# Fitting an antibody to a DUF5076 protein

How can a binder cover greasy side chains while satisfying the charged groups beside them? This site on a DUF5076 domain-containing protein from Cyanobacteriota poses that problem, with leucine, proline and aromatic rings lying near carboxylates that are costly to strip of water.

Target sequence: MTSVDNERPDNLMPTLLEIRDSGQCRTLEFSCVVNTLKTTGHEDVAVWLENHQASYHEIVTQDFAQWLKDHFPDEPESIAQDAAAATGLDMPEDSFS

Starting antibody Fv: VH: QVQLVQSGAEVKKPGASVKVSCKAFGYTFLTSFMHWVRQAPGQGLEWVGWIFPFTGRTNYAQKFQGRVTMTRDTSISTAYMELSRLRSDDTAVYYCARNSGEGNAADIWGQGTMVTVSS VL: DIQMTQSPSSVSASVGDRVTIACRASESISDRLNWYQQRPGKAPQLLIYAASSLQSGVPSRFSGSGSGTDFTLTINSLQPEDFATYYCQQSYSAPWTFGGGTKLEIK

Backbone model:
Amino acid sequence: MTSVDNERPDNLMPTLLEIRDSGQCRTLEFSCVVNTLKTTGHEDVAVWLENHQASYHEIVTQDFAQWLKDHFPDEPESIAQDAAAATGLDMPEDSFS
Amino acid sequence: QVQLVQSGAEVKKPGASVKVSCKAFGYTFLTSFMHWVRQAPGQGLEWVGWIFPFTGRTNYAQKFQGRVTMTRDTSISTAYMELSRLRSDDTAVYYCARNSGEGNAADIWGQGTMVTVSS
Amino acid sequence: DIQMTQSPSSVSASVGDRVTIACRASESISDRLNWYQQRPGKAPQLLIYAASSLQSGVPSRFSGSGSGTDFTLTINSLQPEDFATYYCQQSYSAPWTFGGGTKLEIK
């Protein structure tokens, strides 16, 4: 195992933002995200994500969600809702009342 | 309220360049892809490319590769398309259009900028 | 590139008619098919996205159907403001490609 295999790409979060905002994939659709990355010139990020598939859900629902709050504090919280829909997590309480 | 306002019509000679601007209002410019689409007189719609304002990354249709440059100025929520080495068959209305995100469609269009290339 | 073939290229119809417009993709595009309306001298406007989803503010007389390669736009009970040119467009892959358009004219 090399250190390169374990290092998170510096551009991971901007690249996930690009995929989300392209409208090509729901962000938690791992296969769609990886395939789109390969066809849009992000092969290095795609390979890294393939090697970290077990962590992908956490990368999106925690790390990327926090990154979005840090960079776009006025944006809607759609990542939590997408994550709940994709993984079967409960929606926010006022969505179920 | 959500709108795209483009720069005015241009008349150019063959071999010149043109730069069209598209100013965004009423939505988050940084996180919405901006497409450029052109329409020659009496013809259909032709995709030129997109820019992602947050990163500045671009994707151009092959026929424009090497002649088109898309940029943006995030401080004024404005996208630009520059087309160089103009030919008479570049005469068209040039539109900017916002990507809807998850719908993956052009949901808001600028009013169009007529670019006329004549000798 | 994915070619989009629209038919017919033009149609004459009367107010109140039902009109259908076909769009065919050269390969499967799943449901990644959008429909636009363009009135003379105006920018295109989105009508339908994801094959069948109606854009906000678009009248319910417009509907879309299809998946894969064959898609249809339907206008029920044609109104005077519906006389325009209609384009389909695939957003499945870059480059985005449009159909050749269907001009809807008043009879």

All structures and outcomes here are computed, and none has been confirmed by experiment. Binder residues carry H: (heavy chain) or L: (light chain), target residues have no prefix, and numbering is sequential along each chain. Each candidate is made from the template, the best design so far.

## Candidate 1

Q: After H:T28K, H:F52T and H:R57H, how well does this antibody bind?

A: Less well than before, by prediction, so the template stays. In the template, H:T28 hydrogen-bonds to E75, and H:F52 lies against L17, E18 and D21. H:R57 forms a salt bridge with E18 and hydrogen-bonds to H42 and the T40 backbone. The candidate has no reliable placement. Shortening H:F52 and H:R57 plausibly sacrifices their contacts, but no edit can be blamed individually.

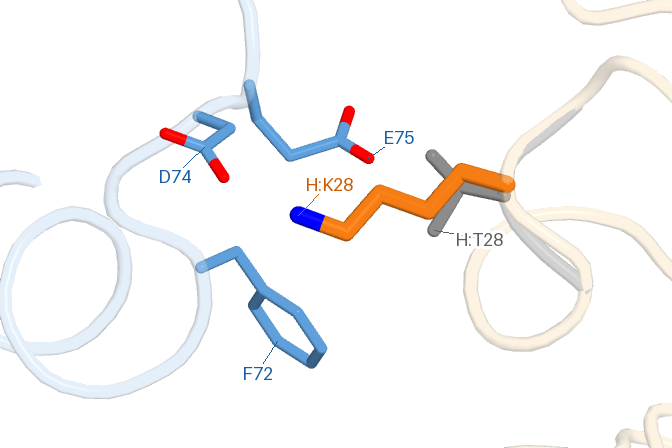
H:T28K on the template's pose near F72, D74 and E75, with the old side chain gray, the new one orange and target residues blue. Here and below, any dashes link polar atoms that lie close in one sampled model; some don't hold up in repeat predictions, and the text doesn't count them.

## Candidate 2

Q: Could H:T28R, H:F52I and L:Y92F give the binder a tighter hold?

A: No, a far looser hold is predicted, and the edits are dropped. The modelled complex is uncertain. L:Y92 bonds to Q24 through its backbone, which phenylalanine retains, so suspicion falls more on losing the H:T28 hydroxyl or the flat H:F52 ring.

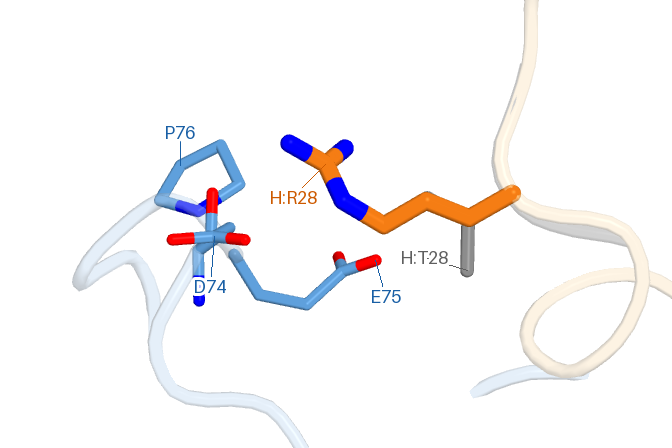
H:T28R, overlaid on the template's pose beside D74, E75 and P76.

## Candidate 3

Q: True or false: the H:F54W variant would outperform the template.

A: False, it is predicted to underperform badly and is set aside. H:F54 nestles among P14, L17, W67 and F72, whereas the tryptophan variant finds no convincing fit. Both side chains are aromatic, so this hydrophobic patch probably cannot accommodate the larger double ring.

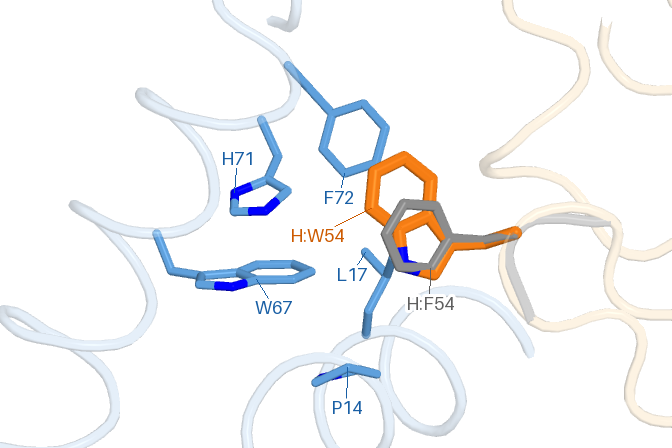
H:F54W on the template's pose, among P14, L17, W67, H71 and F72.

## Candidate 4

Q: Is the variant with H:T31R, H:N99L and H:S100N predicted to improve on the template?

A: Yes, by a large margin, and it becomes the template. H:R31 keeps threonine's packing against L17 and F72 and adds a salt bridge to D21, despite the positive R20 nearby. Arginine suits such a boundary, having a hydrocarbon stem and a charged tip.

H:L99 rests against S22, which asparagine only grazes, while position H:100 makes no lasting contact either way. Elsewhere, H:N104 stops packing against G23, and the hydrogen bonds from L:R32 and L:Y92 to Q24 disappear. The new contacts may outweigh those losses, though this comparison cannot divide the credit.

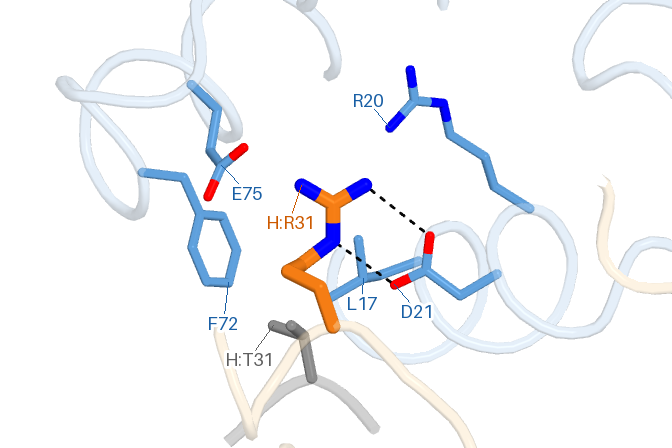
H:T31R with L17, R20, D21, F72 and E75.

## Candidate 5

Q: Would you expect H:R31S to help the binder engage the target?

A: No, predicted engagement falls sharply, so H:R31 stays. No dependable complex emerges. Serine is short and neutral, so it presumably gives up both the D21 salt bridge and much of the packing against L17 and F72.

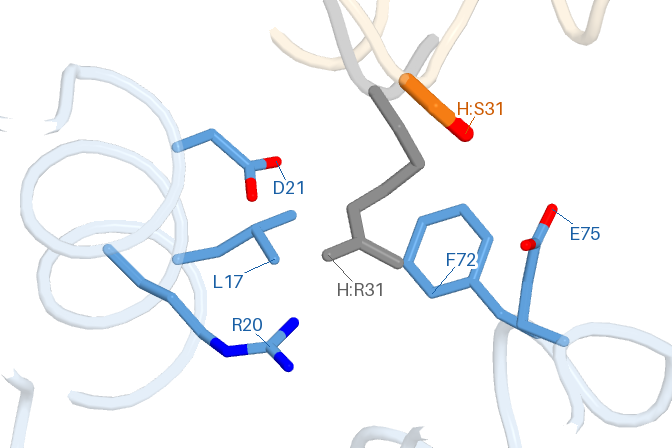
H:R31S, overlaid on the template's pose near L17, R20, D21 and F72.

## Candidate 6

Q: Do H:F33Y, H:F54Y and L:R32K impair binding?

A: No, predicted binding is about the same, and the template is retained. H:Y33 still lies against D21 and S22, but exchanges packing on E18 for a hydrogen bond to its backbone. H:Y54 keeps phenylalanine's hydrophobic partners, and H:T55 gains packing and a hydrogen bond with E18. However, L:K32 loses arginine's bond to the G23 backbone. Gains and losses may cancel.

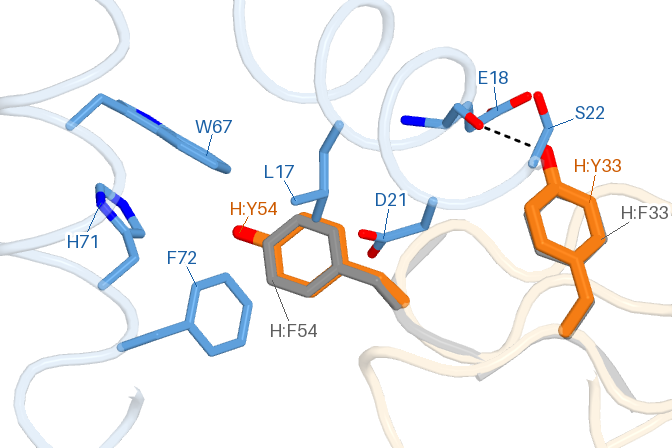
H:F54Y and H:F33Y with L17, E18, D21, S22, W67 and F72.

## Candidate 7

Q: After H:R31Y, H:F52N and H:L99N, how well does the antibody bind?

A: Far less well, by prediction, so none is kept. The candidate cannot be placed reliably. Its edits remove the charge facing D21, the ring against L17 and the leucine against S22, and any of these losses could contribute.

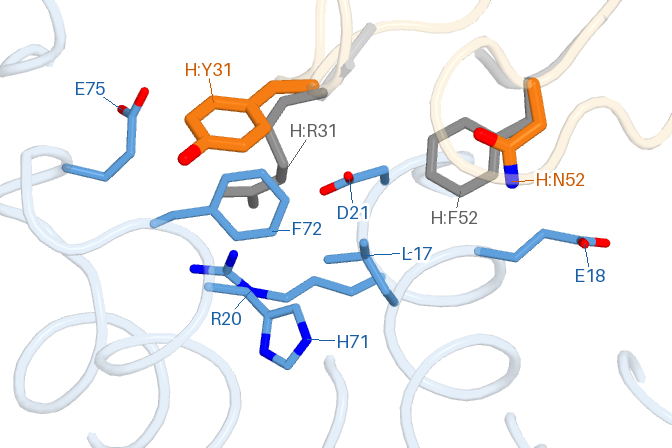
H:R31Y and H:F52N on the template's pose, near L17, E18, D21 and F72.

## Candidate 8

Q: Could H:F54I, H:R57N and H:L99H tighten the hold?

A: No, the computed hold is much looser, and the template stands. The new contacts are uncertain. Isoleucine lacks phenylalanine's flat face, asparagine cannot form the E18 salt bridge, and histidine puts a polar ring where leucine meets S22, so several causes are plausible.

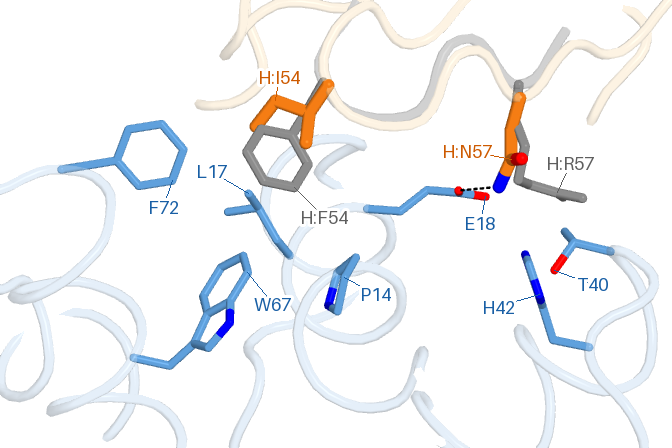
H:F54I and H:R57N with P14, L17, E18, T40, H42 and W67.

## Candidate 9

Q: True or false: H:F54T with H:R57S would outperform the template.

A: False, the pair is predicted to fall far short and is discarded. No trustworthy pose results. These small hydroxyl side chains probably can neither cover the patch around W67 nor span E18, T40 and H42.

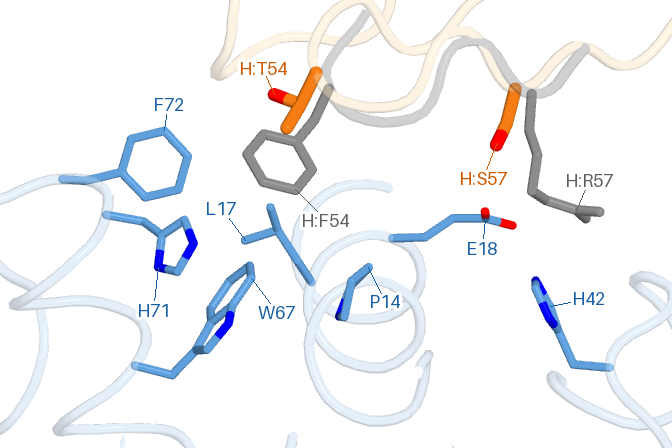
H:F54T and H:R57S on the template's pose, near L17, E18, H42 and W67.

## Candidate 10

Q: Are H:W50H, H:T55M and H:R57Y together predicted to be an improvement?

A: No, they are a large step backward and are not kept. In the template, H:W50 only brushes E18, and H:T55 brushes P14 and E18. Losing the charge and hydrogen bonds of H:R57 is therefore the likeliest cause, though the candidate's geometry is too uncertain to tell.

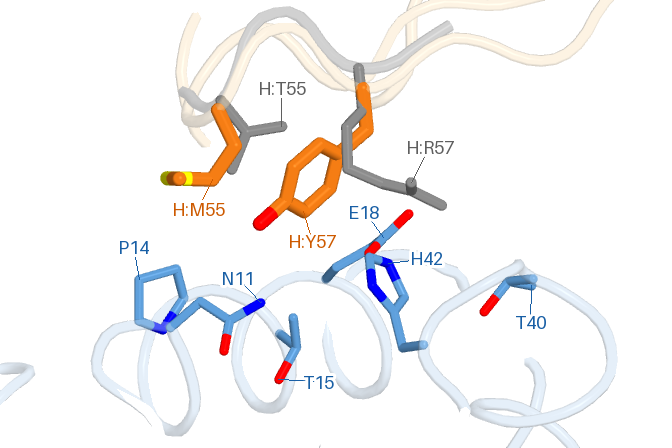
H:R57Y and H:T55M with P14, E18, T40 and H42.

## Candidate 11

Q: Would you expect H:L30F, H:F54Y and L:Y92L to help engagement?

A: No, they are expected to hinder it, and the template stays. H:F30 meets F72 as leucine does, and position L:92 still only grazes Q24. H:Y54 loses contact with P14, and H:T28 loses its hydrogen bond to E75. These losses may outweigh a regained bond from L:R32 to the Q24 backbone. Tyrosine keeps P14 in candidate 6, so its fit seems to depend on the accompanying edits.

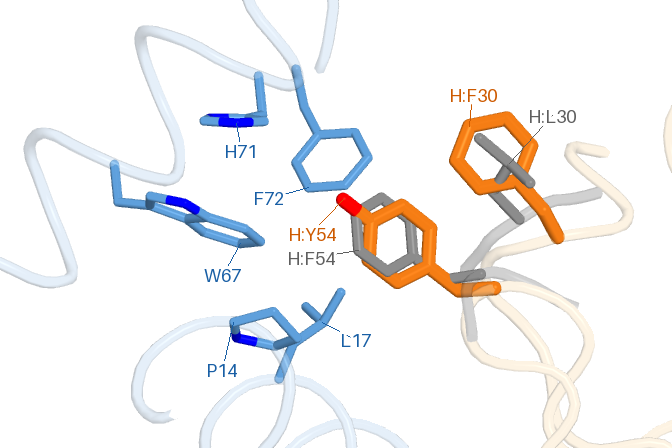
H:F54Y and H:L30F with P14, L17, W67, H71 and F72.

## Candidate 12

Q: Do H:T28Q and H:F54Y impair binding?

A: Yes, predicted binding is severely impaired, and both are dropped. The complex has no well-defined arrangement. Since candidate 6 tolerates H:Y54, a reasonable suspect is H:T28Q, whose longer side chain may miss threonine's hydrogen bond to E75. Neither edit is tested alone, however.

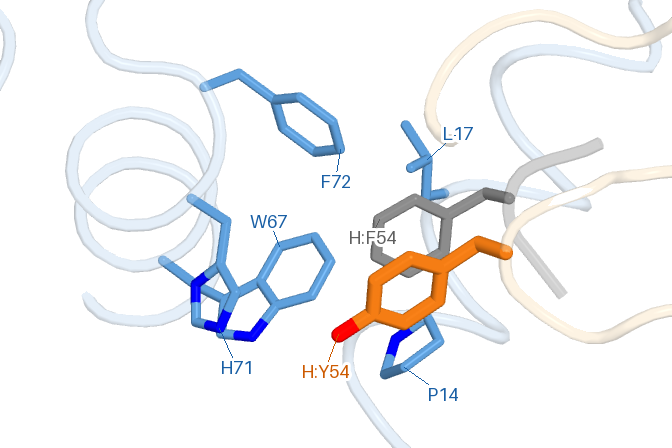
H:F54Y among P14, L17, W67, H71 and F72.

## Candidate 13

Q: After H:L30M, H:F33Y and H:F54I, how well does the antibody bind?

A: Much less well in the prediction, leaving the template unchanged. The new contacts cannot be read with confidence. H:Y33 is tolerated in candidate 6, which points toward the missing H:F54 ring or the more flexible methionine beside F72.

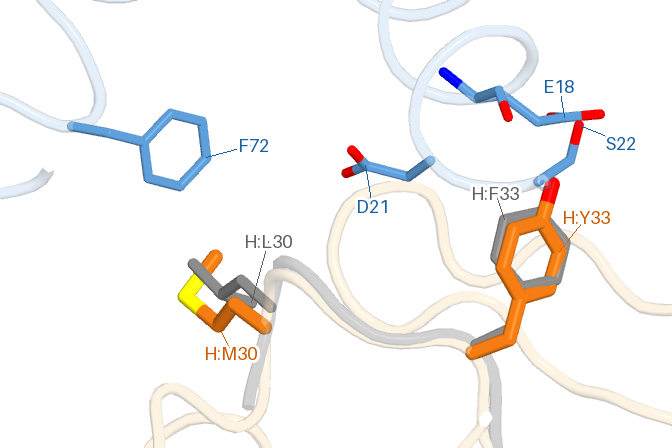
H:F33Y and H:L30M on the template's pose, near E18, D21, S22 and F72.

## Candidate 14

Q: Could H:R31T give a tighter hold?

A: No, the predicted hold is far looser, so arginine remains. This edit restores the starting threonine while keeping H:L99 and H:N100, and the pose becomes unreliable. Those two residues therefore cannot sustain the gain of candidate 4 without H:R31. Threonine can pack against L17 and F72 in the starting design, so the D21 salt bridge is probably what matters.

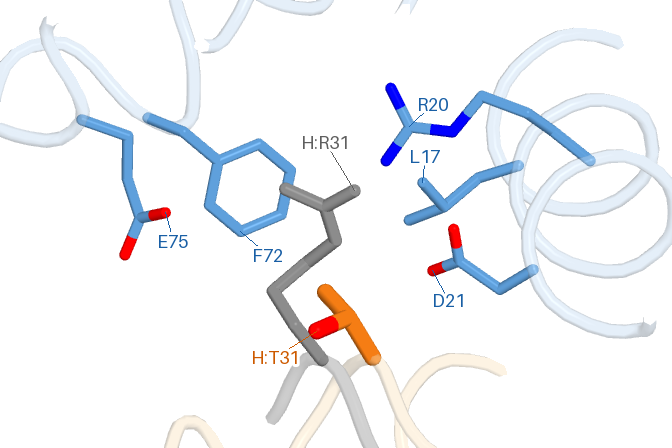
H:R31T with L17, R20, D21, F72 and E75.

## Candidate 15

Q: True or false: H:E102D with H:A106L would outperform the template.

A: True, it is predicted to do better, and it becomes the template. H:E102 only skims G23, and neither new residue touches the target steadily. Elsewhere, H:N104 regains packing against G23, and L:R32 moves its hydrogen bond from the backbone of G23 to that of Q24. The edits may reshape CDR-H3, but their own contacts do not explain the gain.

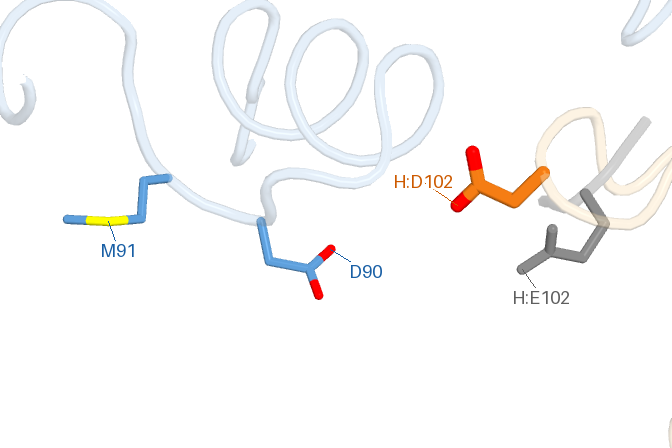
H:E102D with the target's D90 and M91.

## Candidate 16

Q: Is the variant with H:F33W and H:R57M predicted to be an improvement?

A: No, it is a major step backward and is not adopted. Its placement is doubtful. Tryptophan may crowd the surface that H:F33 covers on E18, D21 and S22. Methionine is long, but lacks the charge and hydrogen-bond donors that H:R57 offers E18, T40 and H42.

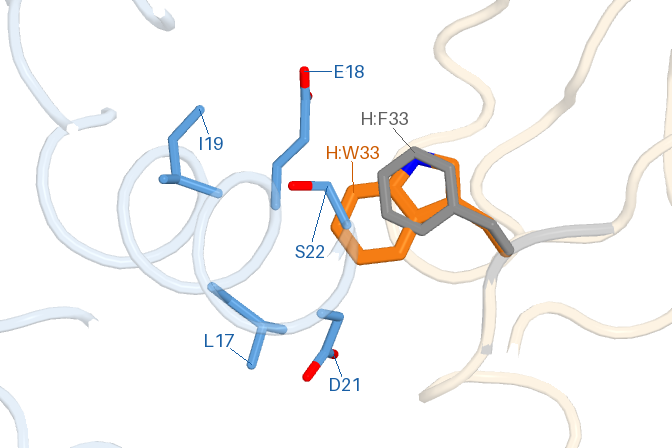
H:F33W on the template's pose, beside L17, E18, D21 and S22.

## Candidate 17

Q: Would you expect L:A94D to help the binder engage the target?

A: Yes, it is predicted to help, and the edit is kept. Neither alanine nor aspartate at this CDR-L3 position makes lasting contact with the target, and H:N104 loses its packing against G23. The contacts leave this improvement unexplained.

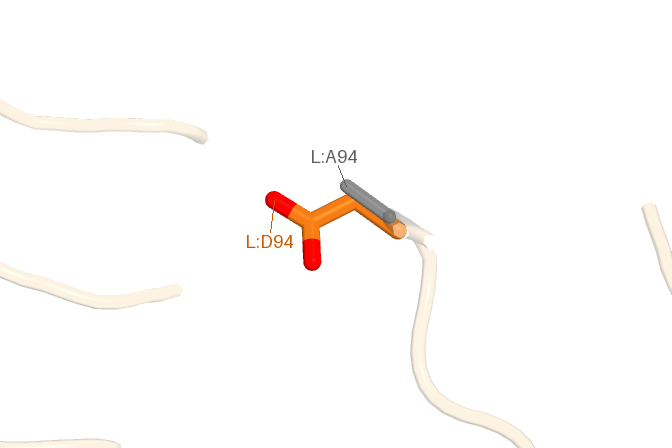
L:A94D, with no target residue close enough to be drawn.

## What the target wants

The best design is candidate 17, which carries H:T31R, H:N99L, H:S100N, H:E102D, H:A106L and L:A94D. It is predicted to bind far better than the starting design, with a confidently modelled interface.

Final sequence: VH: QVQLVQSGAEVKKPGASVKVSCKAFGYTFLRSFMHWVRQAPGQGLEWVGWIFPFTGRTNYAQKFQGRVTMTRDTSISTAYMELSRLRSDDTAVYYCARLNGDGNALDIWGQGTMVTVSS VL: DIQMTQSPSSVSASVGDRVTIACRASESISDRLNWYQQRPGKAPQLLIYAASSLQSGVPSRFSGSGSGTDFTLTINSLQPEDFATYYCQQSYSDPWTFGGGTKLEIK

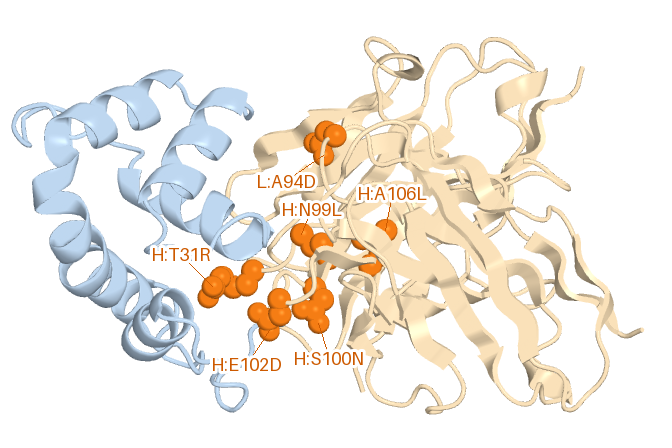
The final complex, with the target pale blue, the binder pale orange and side chains that differ from the start as orange spheres.

The predictions favor an aromatic core flanked by arginines. H:F33 and H:F52 cover the helix from L17 to S22, while H:F54 fits among P14, L17, W67 and F72. Arginine at H:31 has direct support from single edits, and in the final model it pairs with both D21 and E77. H:R57 links E18, T40 and H42, and every candidate replacing it fares worse, though always with other edits present.

Around this core, the favored design keeps a small hydrogen-bonding threonine at H:28 for E75, and leucines at H:30 and H:99 against F72 and S22. H:N104 bonds to the S22 backbone and L:R32 to Q24.

The predictions argue against short neutral residues at H:31 and tryptophan at H:54. Combined edits also caution against removing the rings at H:52 or H:54 and lengthening H:28. Tyrosines at H:33 and H:54 are tolerated in one combination, without net benefit. With the core preserved, CDR-H3 and CDR-L3 positions that make little direct contact are worth exploring.